# Antibody Fv design against ketohydroxyglutarate aldolase

The target is ketohydroxyglutarate aldolase from Cyanophyceae.

Target sequence: MAKVNLTVSVADSHLDRILDVAEGLRAAGLQVQQIMDAIGVIIGTCEAEQVGALSQVAGVAHIEKAQGFQLQPPDSPIQ

Starting Fv: VH: EVQLVESGGGLVQPGGSLRLSCAASEFTYGIYVSSWVRQAPGKGLEWVSVIITEERTRYADSVKGRFTISRDSSKNTLYLQMNSLRAEDTAVYYCARLDLLDLQEYWGQGTLVTVSS VL: DIQMTQPPSPLFASVGDRVTITCRASQSIGSYYAWYQQKPGKAPKLLIYKDNTLQSGVPSRFSGSGSETEFTLTISSLQPDDFATYYCQQMYKLPMTFGQGTKVEIK

A model of the two together, with the target as the first chain:
């Protein structure tokens, strides 16, 4: 069972409804971690086999896996 | 700690071109959004461009069609190709990188671009 | 474009003062805003991000409040290191826009 971190780009036509896109992604299995309204991006995790279903959600333009490795977030860059 | 270092600034005539680079000092982690922000001498901050994914870039209207943001992940480097430069493009150009998982933001120290005849 | 308006510069203050800087958006932006600190010759430093969240490593004397169209940065007890220019920024829609900045100077 493998979790993947995803960056979901919201289509220009749905940027004003990014919360609706996030709801659709949640329903398709994405654990939403961040919604970045200004840049039209939703960040989250899902099981690797669920990625295909996420691409079918209305308002999704592109899905990208995290580049490099999944490292601990820098919530303590100096701690 | 990651440090960002801009380079490629200098004096250029109107209509000229420059390519700015922003290199990270260490290995890049996580999911990042990279941006260019500029500051004209004595003035405030102005957003210039953002690269969200390789296929999704956005530009301020004042630079659209003239500037191109890109990155090379194998070199851990962000670029800004600036063409058809104008006097109003004179500014210190900062690169910035935002980690989307914990919302920590890193900035370079800036590189000066002067557009003057 | 969404305009962000800050009070006129400079704002004069003494060490130990409570300092407040207000930023007003030309339309509602919810809680999608940020505050930056910038010192001469240095890059901006992010202090407060979305939902009045204090950034890691930023002293607890800094706080944010407000939502929708009016946002306030507060420094509860001004320290010598806090004399700087402060910018608000909206992150609700592109183009992302900054306020014109408020310079905090020694009285």

Nothing here has been measured: all structures and effects on binding come from a structure prediction model.

## CDR-H2 and CDR-L3

The first mutant combines VH E55L and VH R58H in CDR-H2. (Numbering is sequential along each chain, and residues without a VH or VL label are the target's.) The starting Fv has no reliably predicted pose, so the old contacts are unknown. The pair is predicted to make no real difference. The pose remains unresolved, and the starting Fv stays as the baseline, the design on which each mutant is built.

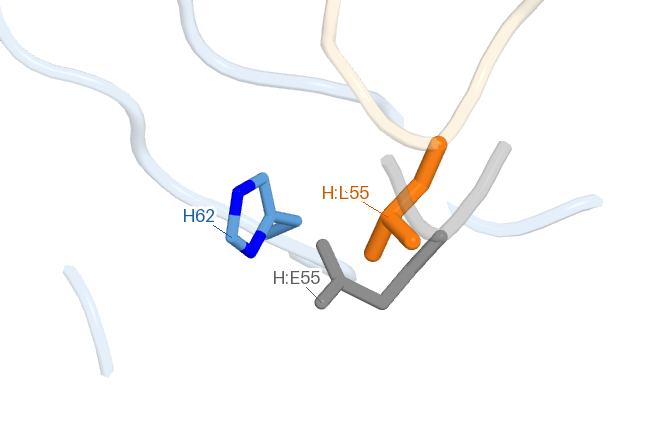
VH E55L near target His62, with the old side chain in gray, the new one in orange and the target in blue. In every panel, a dashed line is a polar contact in that particular model; the text follows the consensus of the predictions, so the two can differ.

VL Y92K replaces a CDR-L3 tyrosine whose contacts are likewise unknown. This mutant is predicted to bind better and becomes the baseline. The Fv now takes a defined position, with VL Lys92 lying against target Asp37, forming a salt bridge to it and making a backbone-to-backbone hydrogen bond with Ala38. The charge pairing, which tyrosine cannot offer, probably helps locate the loop.

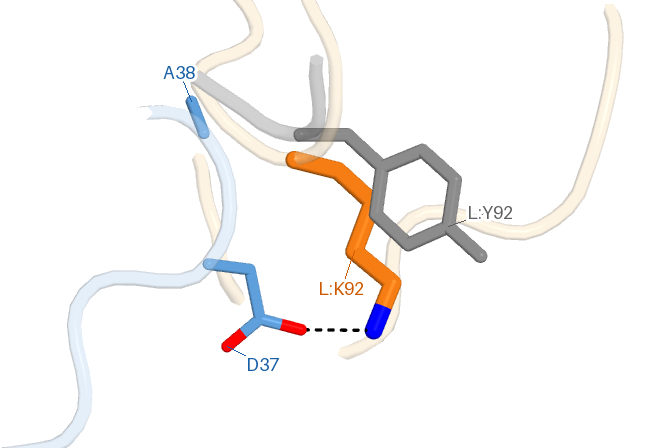
VL Y92K with target Asp37 and Ala38.

## CDR-H1 and CDR-H3

In CDR-H1, VH Y29E puts an acid in place of a ring that rests on target Gln70. The mutation is predicted to be tolerated, without gain, and is not kept. The glutamate only grazes Gln67, suggesting that the ring's contact contributes little.

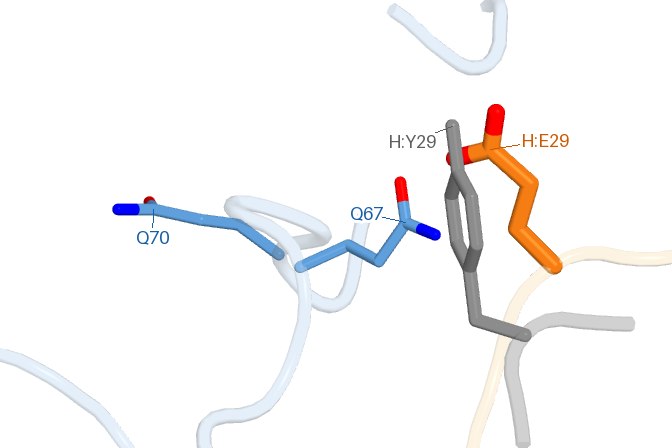
VH Y29E with target Gln67 and Gln70.

VH I31V trims a side chain that sits against target Ala66. Predicted binding is about the same, and the baseline stands. Valine meets Glu64 instead, so one modest contact may simply substitute for another.

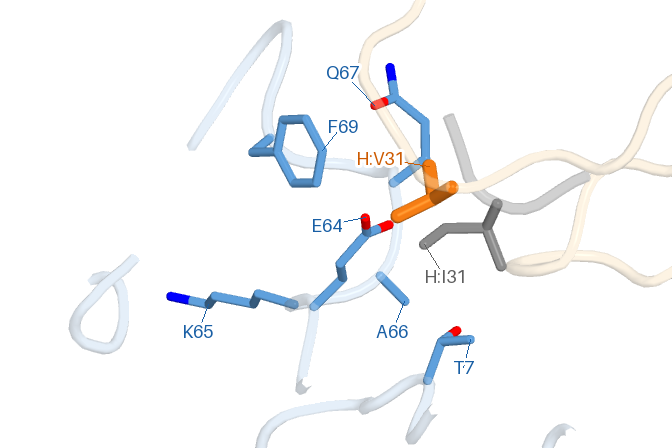
VH I31V among target residues including Thr7, Glu64 and Ala66.

VH L98N makes a CDR-H3 position polar where leucine only brushes target Met36. The mutant is predicted to bind worse and is dropped. Asparagine finds no stable partner on the target, and VH Leu103 loses contact with Gln34. VH Leu98 may support the shape of its loop, which would let it matter while hardly touching the target.

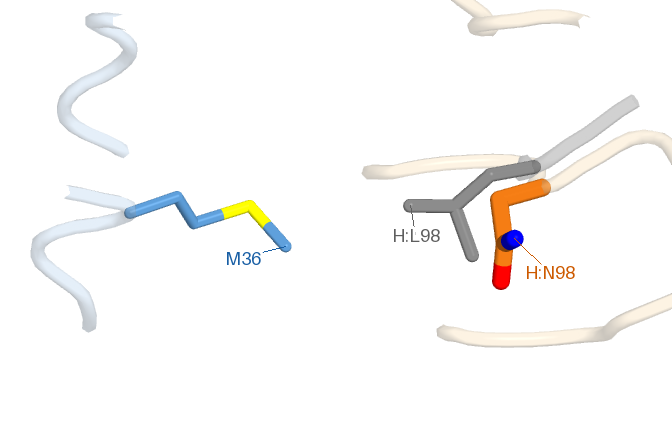
VH L98N near target Met36.

## Around target Ile39

The next mutant pairs VH I52Y with VL K92L. VH Ile52 lies against target Ile39, while VL Lys92 supplies the salt bridge to Asp37 and the backbone bond to Ala38. Together the mutations are predicted to be severely damaging, and neither is kept. The Fv can no longer be placed with confidence. Removing the charge and crowding a ring in beside Ile39 are both plausible causes, which this mutant cannot separate.

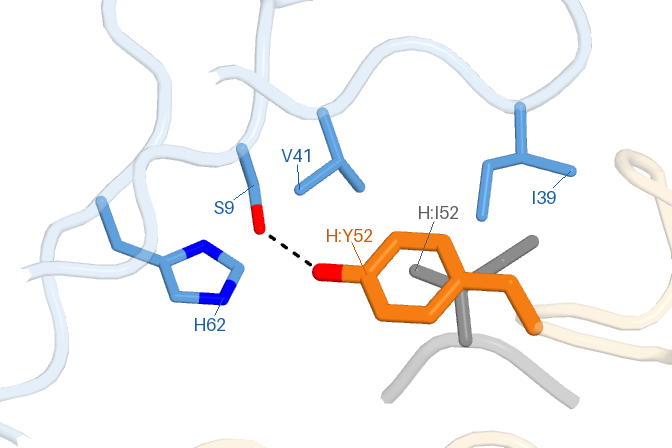
VH I52Y with target Ser9, Ile39, Val41 and His62.

VH V33A shrinks a CDR-H1 residue that also touches target Ile39. This is predicted to be advantageous, and the mutant becomes the baseline. Alanine makes no lasting contact itself, but the pose shifts: VH Phe27 and VH Tyr29 reach Gly68, and VH Ile31 reaches Asn5. Meanwhile VH Arg56 and VH Arg58 give up their salt bridges to Asp12, and VH Leu103 leaves Gln34. The benefit seems indirect, with the smaller side chain perhaps letting the Fv settle into a better overall fit.

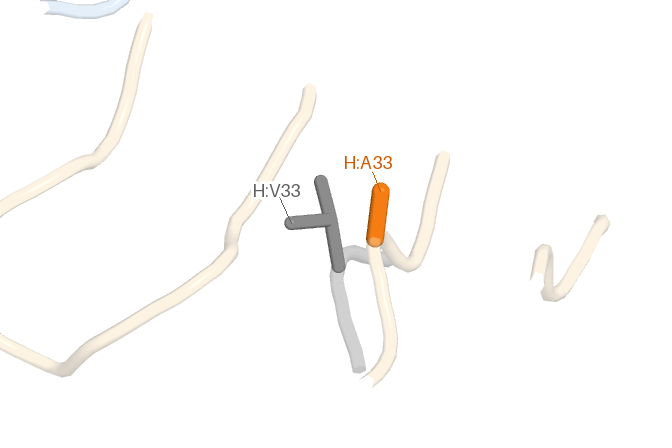
VH V33A, with the old binder superimposed on the new pose and no target residue near enough to draw.

## CDR-H1, CDR-H2 and the VL loops

VH E26K and VH Y29Q change CDR-H1 together. VH Glu26 has no regular target partner, whereas VH Tyr29 now lies on Gly68 and Phe69. The pair is predicted to be tolerated, leaving the baseline unchanged. The lysine remains unengaged, and the glutamine touches and hydrogen bonds to Gln67. That gain may offset the departure of VH Phe27 from Gly68 and of VH Arg56 from its packing against Ile39.

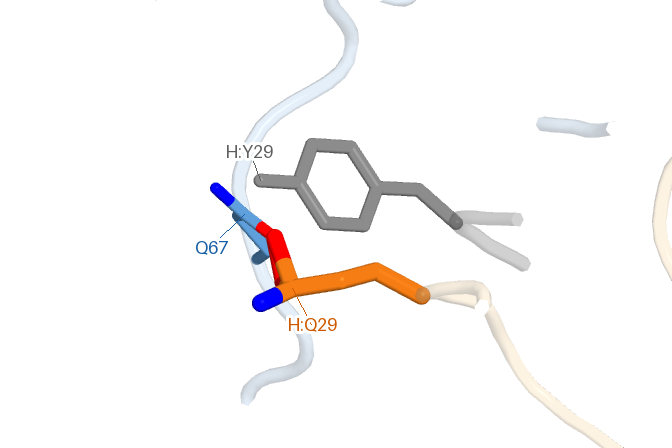
VH Y29Q near target Gln67, with the old binder superimposed on the new pose.

VH E55R reverses the charge of a CDR-H2 residue in glancing contact with target His62. No real change in binding is predicted, so glutamate stays. Arginine rests on His62 and hydrogen bonds to it, and VH Thr53 meets Glu64. However, VH Lys75 loses its salt bridge to Glu64 and VH Phe27 leaves Gly68, so gains and losses appear to cancel.

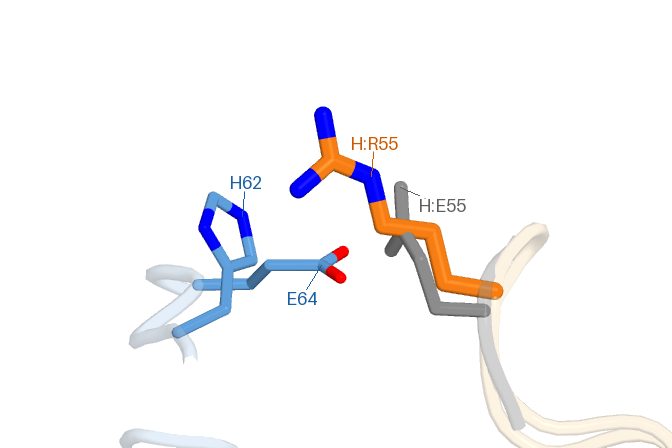
VH E55R with target His62 and Glu64.

Next door, VH R56Y replaces an arginine that lies across target Ser9, Ile39 and Val41 and hydrogen bonds to the backbone of Val10 and Gly40. The mutant is predicted to bind far worse and is discarded. No dependable pose remains. Arginine combines a flexible, partly nonpolar stem with a tip rich in hydrogen bond donors, and a rigid tyrosine probably cannot reach the same backbone carbonyls.

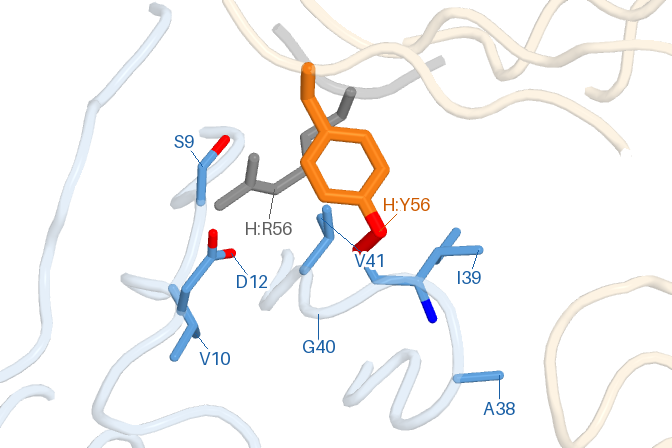
VH R56Y among target residues including Ser9, Val10, Ile39, Gly40 and Val41.

VH I52Y returns, now alongside VL M91I. In this baseline VH Ile52 contacts target Ile39 and Val41, and VL Met91 just reaches Ala38. The combination is predicted to be damaging and is set aside. In a shifted pose, the tyrosine keeps Val41 and hydrogen bonds to Thr7 but leaves Ile39, while VL Ile91 still only skims Ala38. Other contacts rearrange, with VH Ile31 gaining Thr7 and VH Thr53 losing it. Both mutants containing VH Tyr52 fare worse, which casts suspicion on the ring, though it is never tested alone.

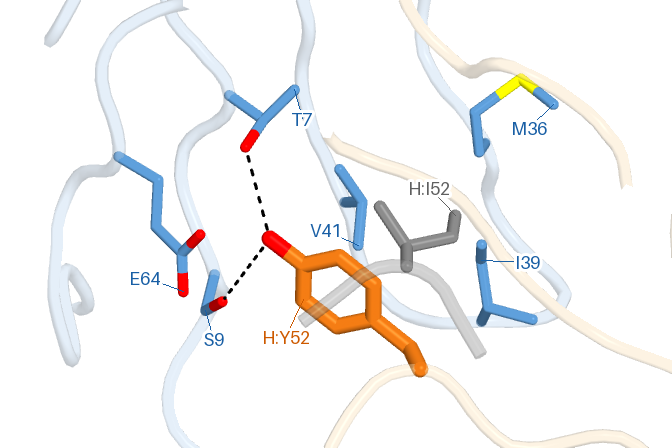
VH I52Y among target residues including Thr7, Met36, Ile39 and Val41.

Another mutant joins VH Y29E to VL Y32I, removing tyrosines that rest on target Gly68 and Phe69 and on target Asp37, respectively. It is predicted to bind better, and both mutations enter the baseline. VH Glu29 settles against Gln67, while VL Ile32 touches Asp37 only lightly. VL Lys92 gains packing against Asp37 and VL Met96 against Ala38, although VH Phe27 leaves Gly68 and the salt bridge from VH Lys75 to Glu64 breaks. The smaller residue in CDR-L1 may give CDR-L3 room to approach. Still, VH Y29E was neutral alone only in an earlier pose, so the credit belongs to the pair.

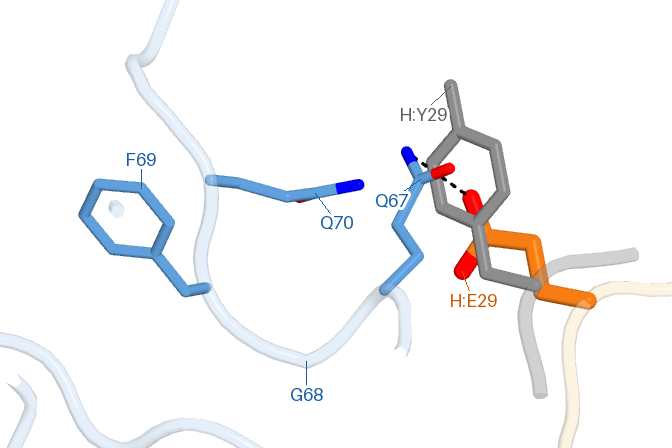
VH Y29E with target Gln67, Gly68, Phe69 and Gln70.

## The target segment from Gln34 to Ile43

VH L100I moves the branch point of a CDR-H3 side chain nestled against target Met36 and Ile43. Predicted binding is worse, and leucine is retained. Isoleucine keeps Ile43 but trades Met36 for Gln34. VH Arg56 and VH Arg58 lose their bonds to the backbone of Gly40 and Ile39, respectively, and VH Leu101 leaves Asn5. New contacts, including a salt bridge from VH Arg58 to Asp12, apparently do not compensate. Since the two side chains are similarly hydrophobic, shape is the likely issue.

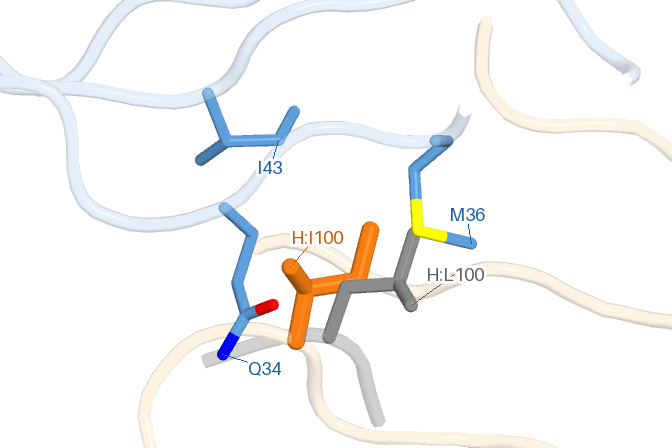
VH L100I with target Gln34, Met36 and Ile43.

VL L94V shortens a CDR-L3 residue that leans on target Ala38. The mutation is predicted to be tolerated but is not carried forward. Valine scarcely reaches Ala38, VL Met96 moves from Ala38 to Ile39, and VL Lys92 loses its packing on Asp37. VH Arg58 gains a bond to the Ala38 backbone, so the neighbours seem able to absorb the change.

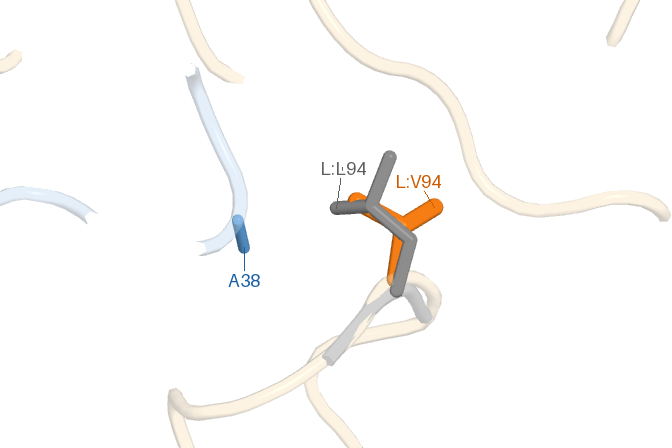
VL L94V near target Ala38, with the old binder superimposed on the new pose.

VH R56K and VH R58I replace both CDR-H2 arginines. VH Arg56 spans target Ser9, Ile39 and Val41 and bonds to the backbone of Val10, Ile39 and Gly40, while VH Arg58 touches Ile39 and bonds to its backbone. This mutant is predicted to bind much worse and is not kept. Lysine retains only the Val41 contact and the Ile39 backbone bond, and isoleucine touches Ile39 without bonding. Losses elsewhere include the hydrogen bond from VL Lys50 to Gln34. A thinner network of backbone bonds is the likely cause, though the share of each mutation is unknown.

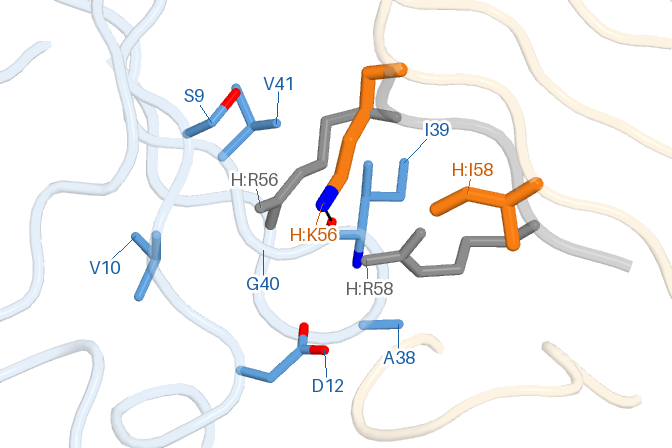
VH R56K and VH R58I among target residues including Ser9, Val10, Ile39, Gly40 and Val41.

VL Y49M alters a framework residue in light contact with target Gln34 and Met36. The change is predicted to be damaging, so tyrosine stays. Methionine makes no consistent target contact. VH Glu29 leaves Gln67, VH Ile52 leaves Met36, and VH Arg58 exchanges its Ile39 backbone bond for a salt bridge to Asp12. The ring may brace nearby loops, as its own slight contacts hardly explain the result.

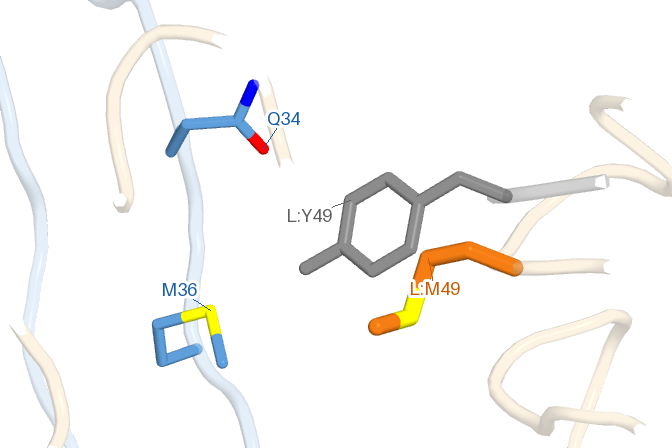
VL Y49M with target Gln34 and Met36.

VH V50K and VH L103R introduce positive charges where valine rests on target Ile39 and leucine grazes Gln34. The pair is predicted to be strongly damaging and is rejected. Lysine still touches Ile39, arginine lies against Gln34, and new hydrogen bonds form elsewhere, yet VL Lys92 and VL Met96 lose their packing on Asp37 and Ala38. Burying a charge beside nonpolar Ile39 is probably costly, although neither mutation is tested separately.

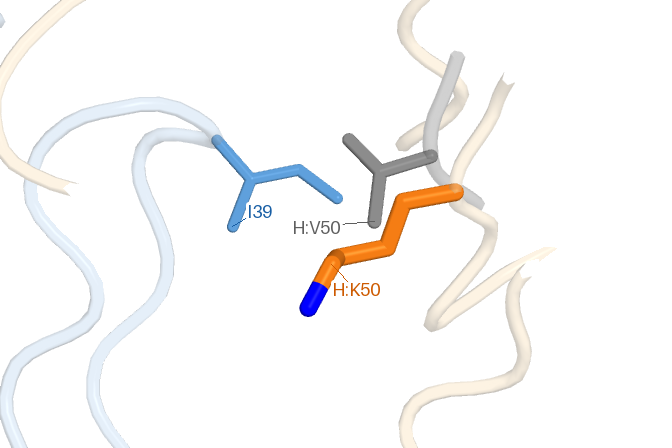
VH V50K beside target Ile39.

## The whole interface

The best design carries VH Y29E, VH V33A, VL Y32I and VL Y92K. It is predicted to bind far better than the starting Fv, with moderate confidence in the modelled interface.

Final Fv: VH: EVQLVESGGGLVQPGGSLRLSCAASEFTEGIYASSWVRQAPGKGLEWVSVIITEERTRYADSVKGRFTISRDSSKNTLYLQMNSLRAEDTAVYYCARLDLLDLQEYWGQGTLVTVSS VL: DIQMTQPPSPLFASVGDRVTITCRASQSIGSIYAWYQQKPGKAPKLLIYKDNTLQSGVPSRFSGSGSETEFTLTISSLQPDDFATYYCQQMKKLPMTFGQGTKVEIK

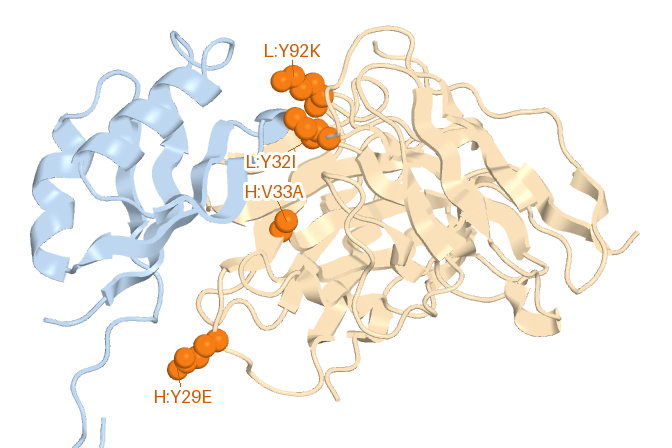
The final complex, with the target in pale blue, the Fv in pale orange and side chains that differ from the start as orange spheres.

The predictions favor aliphatic side chains over the target's hydrophobic patch of Met36, Ile39, Val41 and Ile43. VH Val50, VH Ile52 and VH Leu100 supply them, with leucine preferred to isoleucine at the last of these. Alongside, they favor arginines at VH 56 and VH 58 to bond with the target backbone around Val10, Ile39 and Gly40, a lysine at VL 92 to pair with Asp37, and nonpolar CDR-L3 residues against Ala38.

Supporting positions count too. The predictions prefer a small residue at VH 33, leucine at VH 98, tyrosine at VL 49, and VH Glu29 together with VL Ile32. VH positions 26, 29, 31 and 55 and VL 94 accept the substitutions tried.

They argue against tyrosine at VH 56 and, less certainly because those mutations come in pairs, against a ring at VH 52 or new charges at VH 50 and VH 103. An extra hydrogen bond or salt bridge is not by itself a reason to keep a mutation, especially if it disturbs the modelled packing and backbone bonds around target Ile39.